The target is a carboxymuconolactone decarboxylase-like domain-containing protein.

Target sequence: MGADMAKTKNAEQSITGLAQGDPDILETLTRMTEGTLERSGLDEKTFMLVRIAALVASDAAPVSYLANLGIAAETGLNLDQVVGTMVAVAPVVGTARITSAASNMTRAGVLGEKLREADLASAR

Starting minibinder sequence: NVEDIVKVFKKLLKKGPPEELAGMTIEEIKEFVKEYGKDLDDESFYTVLIIFIQYVYLLRLIKQ

The predicted pose of the binder on its target:
């Protein structure tokens, strides 16, 4: 009885800390991110396309696309590659998720701006 | 509010070039987000904070 209540209380406190931006929770999330590229064995562009596919599948909020598409542009990815990723996963995630992803990318204002700048910089 | 979150995040991204953003510590990030996000409700504020921390650390991964 006491051990079960302690586990429940710890879980509730962890959720509350995450919602409030508790520094220990933020540090833990940061450490989970560190090293993932290296441990994945993927090149930077592939790594970001996989992350974008996961955002589409999970129906991510506009700010998540803003952040991740910004990073994708820094790796040299262009809009065609992002759209191609959405096409590739469409049969798996379904049309509603693709439509929602496109809407959220549009709401974030990132669909062509950052990634198109990378294209122009590459002179292609 | 989704639009407010996006607006604040865009301001954070315009602070400087990626190499300067990638060098920020968690404490610097918290103060920076606090400055630009002071009018956000708590949930929106922590959303911006969490996502911007991830953004900075992803920048570090690709800039190494």
């Amino acid at each position: 009885m006491g051990a079960d209540m302690a586990k429940t209380k710890n879980a509730e406190q962890s959720i509350t800390g995450l919602a409030q931006g508790d520094p220990d929770i933020l540090e833990t999330l940061t450490r989970m991110t560190e090293g993932t590229l290296e441990r994945s064995g993927l090149d930077e562009k592939t790594f970001m396309l996989v992350r974008i596919a996961a955002l589409v599948a999970s129906d991510a909020a506009p700010v998540s696309y803003l952040a991740n598409l910004g990073i994708a542009a820094e790796t040299g990815l262009n809009l065609d590659q992002v759209v191609g990723t959405m096409v590739a996963v469409a049969p798996v995630v379904g049309t509603a998720r693709i439509t929602s992803a496109a809407s959220n990318m549009t709401r974030a204002g990132v669909l062509g701006e950052k990634l198109r700048e990378a294209d122009l910089a590459s002179a292609r | 509010n989704v639009e407010d979150i996006v607006k604040v995040f865009k301001k954070l991204l315009k602070k400087g070039p990626p190499e300067e953003l990638a060098g920020m510590t968690i404490e610097e990030i918290k103060e920076f987000v606090k400055e630009y996000g002071k009018d956000l409700d708590d949930e929106s504020f922590y959303t911006v904070l969490i996502i911007f921390i991830q953004y900075v650390y992803l920048l570090r991964l690709i800039k190494q």

All structures and binding outcomes here are computed predictions, not measurements.

Is the variant with Y55→D and L61→K affinity-enhancing, affinity-reducing or neutral? It is predicted to be strongly affinity-reducing. In the starting binder, Y55 rests against target A67 and I71, and L61 against target T33 and L37. The variant has no reliable bound structure, plausibly because charges suit these largely nonpolar patches poorly. The starting design remains the parent sequence, on which the next round builds.

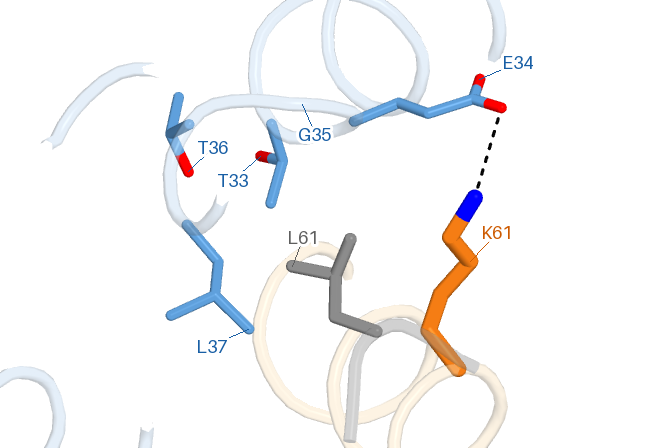
Binder L61→K beside target T33 to L37, with the old side chain gray, the new one orange and target residues blue. Here and below, any dashes link polar atoms that lie close in one sampled model; only those that persist from model to model count as bonds in the text.

Is Y55→V with L61→I an upgrade? No, it is a large predicted downgrade, again without a dependable pose. Both substitutions in binder helix 4 are hydrophobic, so greasiness alone seems insufficient. Valine may lack tyrosine's reach, or isoleucine's branching may fit poorly.

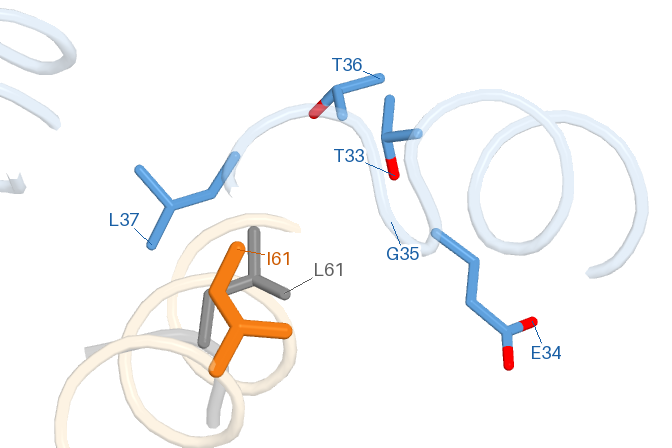
Binder L61→I beside target T33 to L37.

Which binds more strongly, the parent sequence or a variant with K10→V, Y55→M and L61→W? The parent sequence, by a wide predicted margin. Its K10, in helix 1, touches target L66 and hydrogen-bonds to the backbone of target A108. Valine's side chain cannot make that bond, and tryptophan may crowd target L37, but the variant's placement is too uncertain to assign blame.

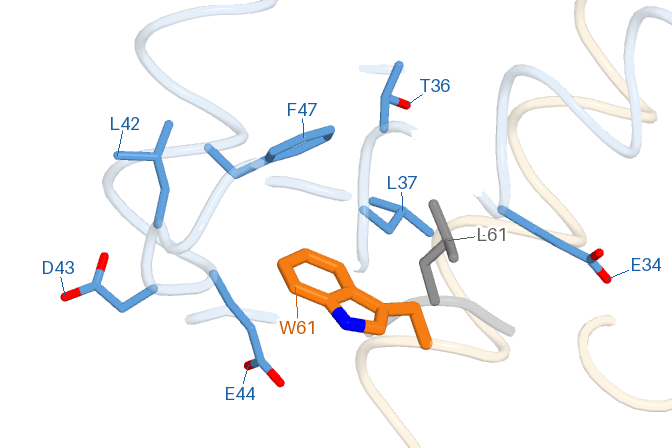
Binder L61→W near target L37, E44 and F47.

What do K30→M, I50→S and I51→T do to binding? They strengthen predicted binding and join the parent sequence. Binder position 30, in helix 3, goes from grazing target P23 to grazing G21. In helix 4, position 50 trades faint contact with target L18 and L26 for L29, while T51 still meets target V63. These small shifts do not explain the gain.

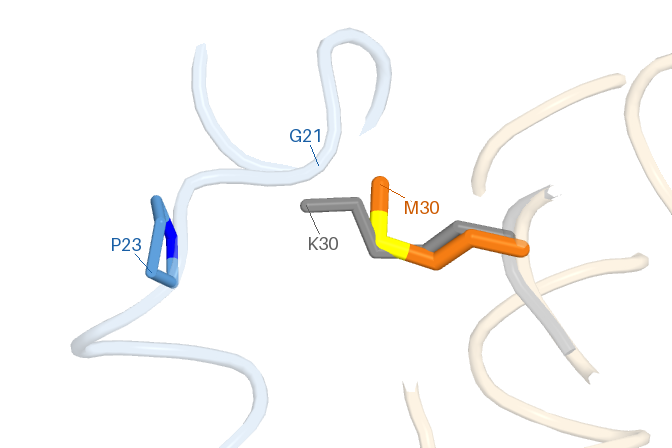
Binder K30→M near target G21 and P23.

How should the variant with E43→S and F45→L be classified? It is neutral for predicted affinity, and the parent sequence stays. Binder E43 and F45, early in helix 4, only brush target I15 and A19, respectively. Their replacements make no lasting contact, suggesting that those touches contribute little.

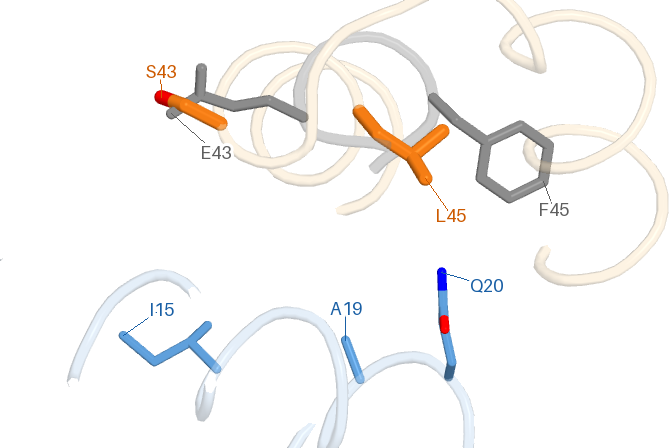
Binder F45→L and E43→S near target I15, A19 and Q20.

Is V2→D with L61→M an upgrade? Yes, a predicted upgrade, and both carry forward. In binder helix 1, D2 keeps valine's contacts with target P62 and R107 and adds a salt bridge to that arginine. Binder M61 retains target T33 and L37, and its flexible chain also reaches G35 and F47. Charge pairing, fuller packing or both could account for the gain.

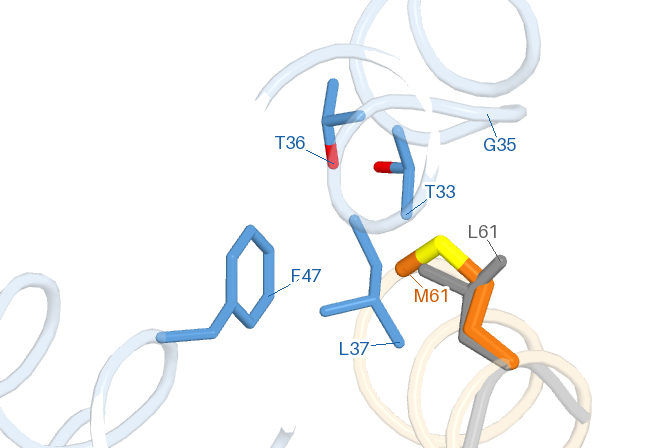
Binder L61→M among target T33, G35, L37 and F47.

How does K10→F with I62→L rank against the parent sequence? The parent sequence is predicted to bind more strongly. Binder F10 turns to target G112, L115 and R116, giving up L66 and the A108 backbone bond. Near the end of helix 4, binder L62 keeps target E44, I71 and T75 but loses E74. The new packing apparently cannot repay the losses.

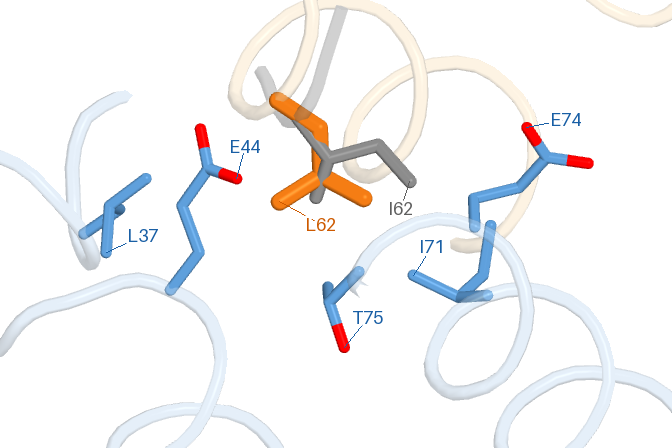
Binder I62→L near target E44, I71, E74 and T75.

What happens to binding with F45→Y, Y46→L and I62→V? Predicted binding holds steady, so none is kept. Binder Y45 settles more closely on target A19, and position 46 moves from target L18 to A19. Binder V62 loses target E74, as leucine did, so that contact may be dispensable or offset here.

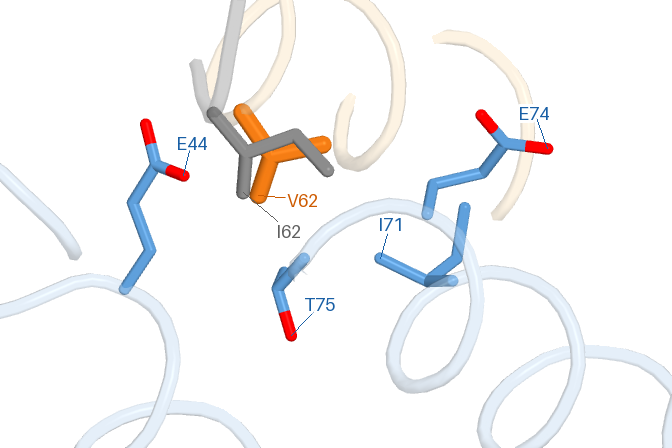
Binder I62→V near target E44, I71, E74 and T75.

Do F9→M, F45→V and S50→A enhance affinity, reduce it or leave it alone? They are neutral in the prediction and are not adopted. In binder helix 1, M9 preserves phenylalanine's packing against target V63 and L66, though not A67, so another sizable hydrophobic residue seems acceptable. Binder positions 45 and 50 lose only glancing contacts.

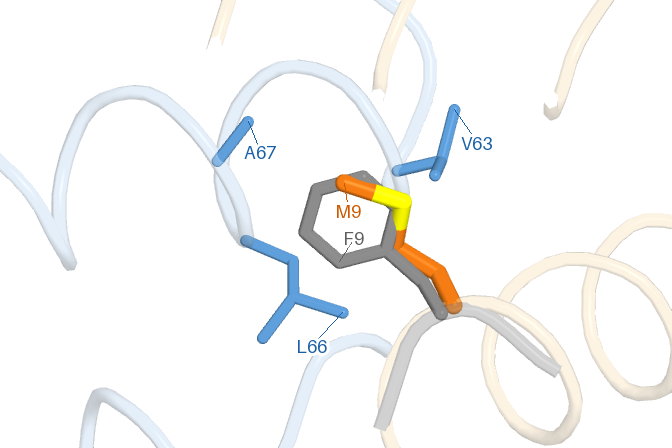
Binder F9→M beside target V63, L66 and A67.

Are D2→P, M30→F and I53→R an upgrade? No, a computed downgrade. Binder P2 forfeits the salt bridge to target R107, and F30 loses target G21. Binder R53 leaves target L26 to touch T30 and hydrogen-bond to the P23 backbone. The lost charge pair is a plausible cause, although this round does not isolate it.

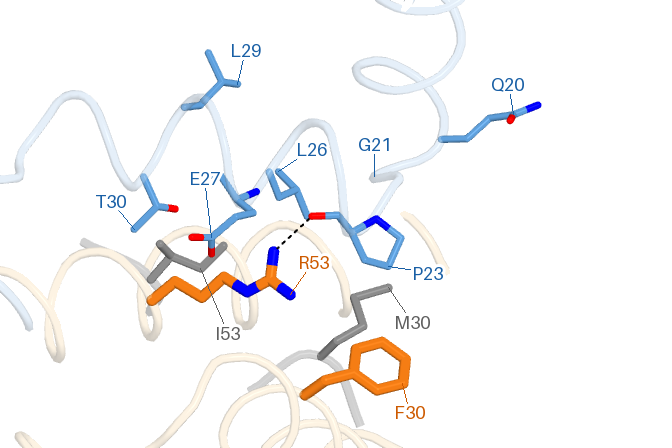
Binder I53→R and M30→F near target G21, P23, L26 and T30.

Which is stronger, the parent sequence or a variant with I26→L, F45→Y and I53→E? Neither; their predicted binding looks equivalent, and the parent sequence stands. Binder position 26, in helix 3, shifts from target L26 to E27, and binder Y45 makes no stable contact. Binder E53 exchanges packing against target L26 for a hydrogen bond to T30, perhaps an even trade.

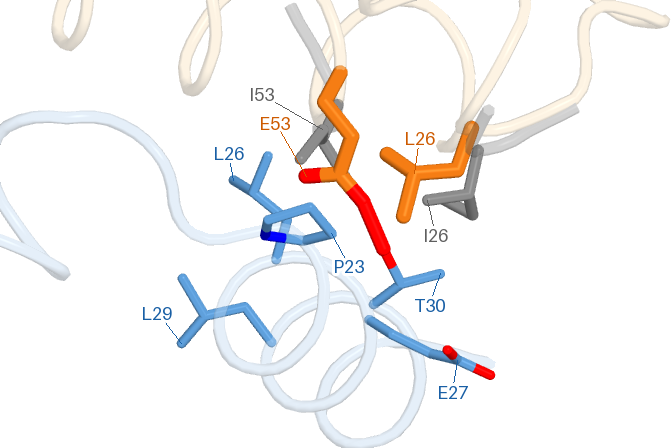
Binder I26→L and I53→E near target L26, E27 and T30.

What do K34→V and Y57→N do to binding? Nothing notable is predicted, and neither is retained. Binder position 34, in helix 3, has no persistent target contact either way. In helix 4, binder N57 meets target T30 and T33 as tyrosine does, suggesting that the aromatic ring is unnecessary.

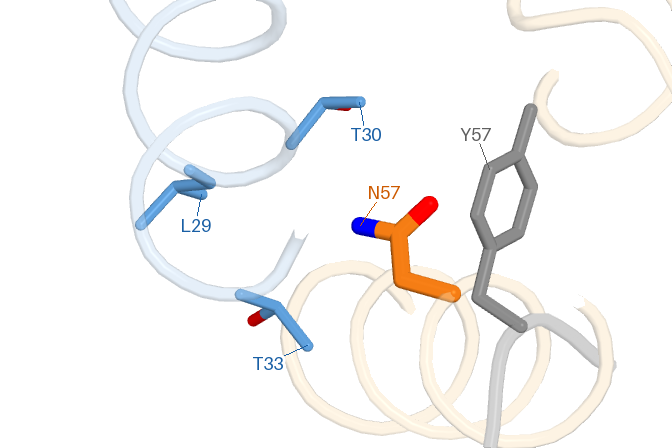
Binder Y57→N beside target L29, T30 and T33.

Is F9→K with Y46→W enhancing, reducing or neutral for affinity? It sharply reduces predicted affinity, leaving no trustworthy bound arrangement. Binder F9 ordinarily covers target V63, L66 and A67, where burying a charge would probably be costly. Tryptophan might also be too bulky where binder Y46 meets target L18.

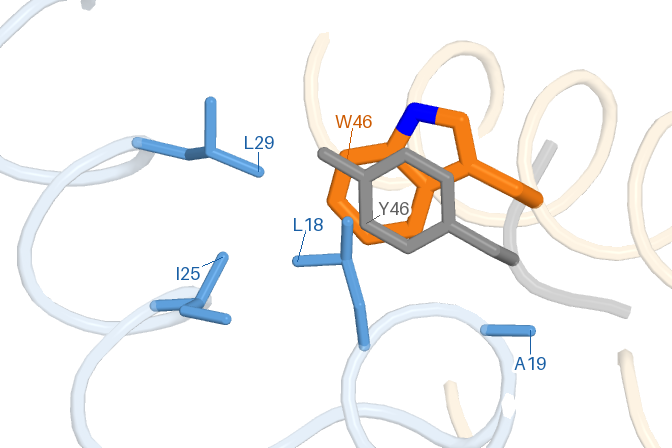
Binder Y46→W near target L18, A19, I25 and L29.

Is Y57→N with L58→W an upgrade? No, it is a predicted downgrade. Binder W58 keeps leucine's contacts with target F47, R51 and I71 and adds T33, which binder N57 loses. The hydrogen bond from binder Q54 to target R51 disappears, as does packing between binder T51 and target V63. Since Y57→N is tolerated in an earlier round, tryptophan's bulk is the likelier problem.

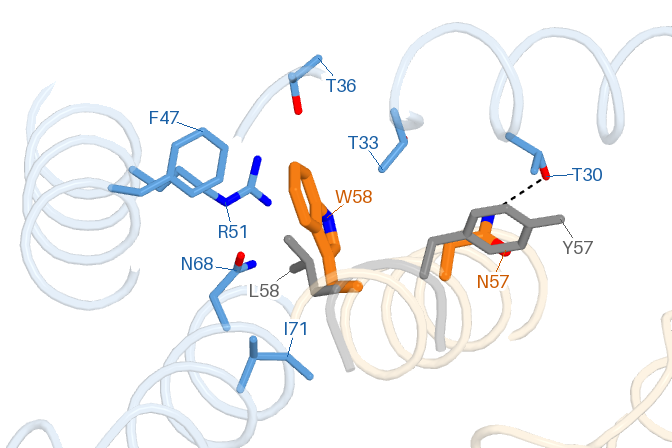
Binder L58→W and Y57→N among target T30, T33, F47, R51 and I71.

Does L59→F with I62→M outrank the parent sequence? No, the parent sequence has the stronger modelled binding. Binder F59 meets target I71 just as leucine does. Binder M62 keeps target E44 and I71 but leaves E74 and T75 for L37, F47 and M48. The ring or the longer chain may fit less comfortably around I71.

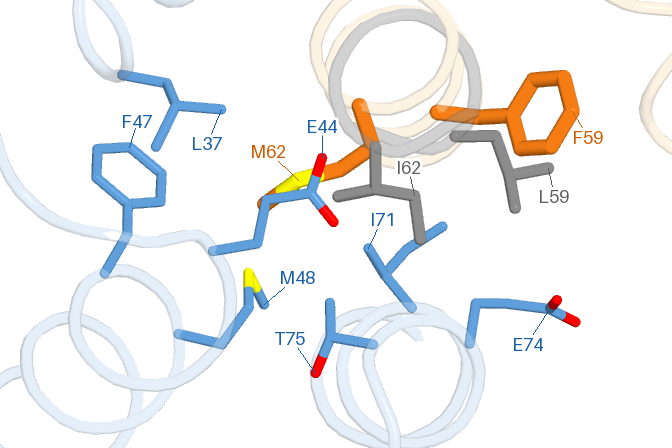
Binder I62→M and L59→F near target L37, F47, M48, I71 and T75.

How do K34→Y, S50→D and Y55→M affect binding? They weaken it in the prediction. Binder M55 still meets target A67 and I71, while Y34 and D50 have no lasting target partners. However, the binder shifts, and its M30, Y46 and L49 lose target G21, L18 and L26, respectively. Removing the ring at 55 or adding charge at 50 could be responsible.

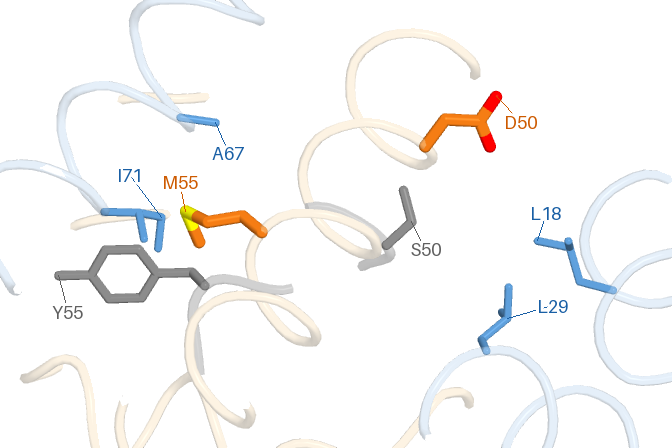
Binder Y55→M and S50→D near target L18, L29, A67 and I71.

How should I26→N with Y57→T be classified? The pair is predicted to be affinity-enhancing and enters the parent sequence. Binder N26 stays against target L26 and adds a hydrogen bond to T30. Binder T57 keeps target T33 and exchanges T30 for E34, while binder L58 gains target T33. Compact polar residues seem to suit this partly polar stretch, though neither substitution can take sole credit.

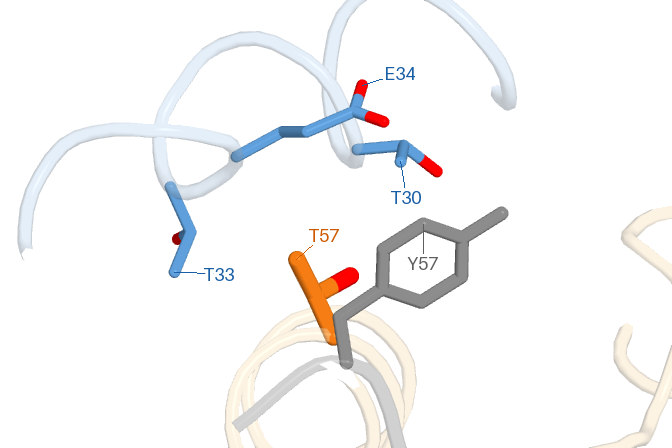
Binder Y57→T beside target T30, T33 and E34.

Is L12→I with Q54→E an upgrade? No, more of a predicted sidegrade, and it is not kept. Binder position 12, in helix 1, has no consistent target partner. Binder E54 turns glutamine's hydrogen bond with target R51 into a salt bridge, whose benefit may be offset by the cost of stripping water from a charge.

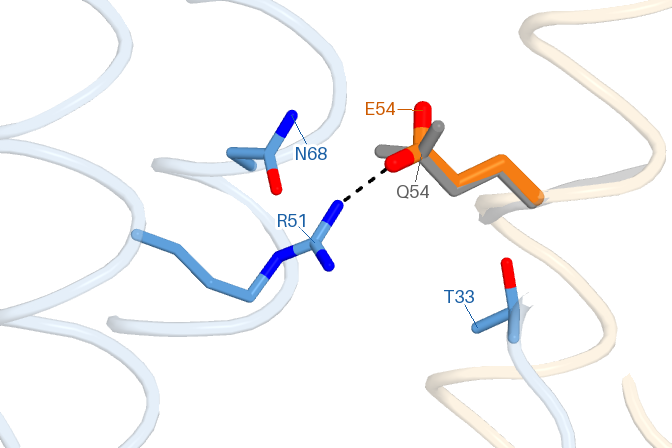
Binder Q54→E near target T33, R51 and N68.

The best design carries V2→D, I26→N, K30→M, I50→S, I51→T, Y57→T and L61→M, and its predicted binding is far better than the starting design's.

Final sequence: NDEDIVKVFKKLLKKGPPEELAGMTNEEIMEFVKEYGKDLDDESFYTVLSTFIQYVTLLRMIKQ

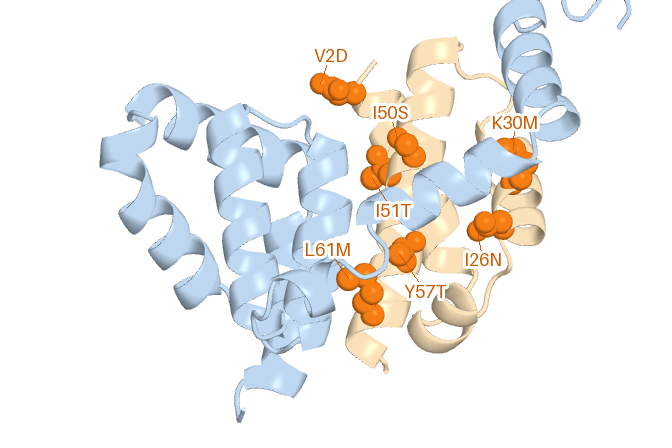
The whole final complex, with the target pale blue, the binder pale orange and side chains that differ from the start as orange spheres.

For this target, the predictions favor a hydrophobic face on binder helix 4. Y55, L58, L59 and I62 surround target I71, and a flexible M61 reaches target L37 and F47. On helix 1, they favor nonpolar I5, V6, F9 and L13 over target V63 and L66.

Around this packing, they favor well-placed polar groups: binder D2 opposite target R107, K10 at the target A108 backbone, N26 bonding to target T30, glutamine or glutamate at 54 facing target R51, and a compact T57 beside target T33 and E34. Binder positions 43 and 45 appear permissive.

The predictions disfavor variants that replace Y55, put charge at binder positions 9 or 61, enlarge 58 or 59 to aromatic residues, or give up the polar contacts of D2 and K10. Each of these warnings is inferred from substitutions made in combination.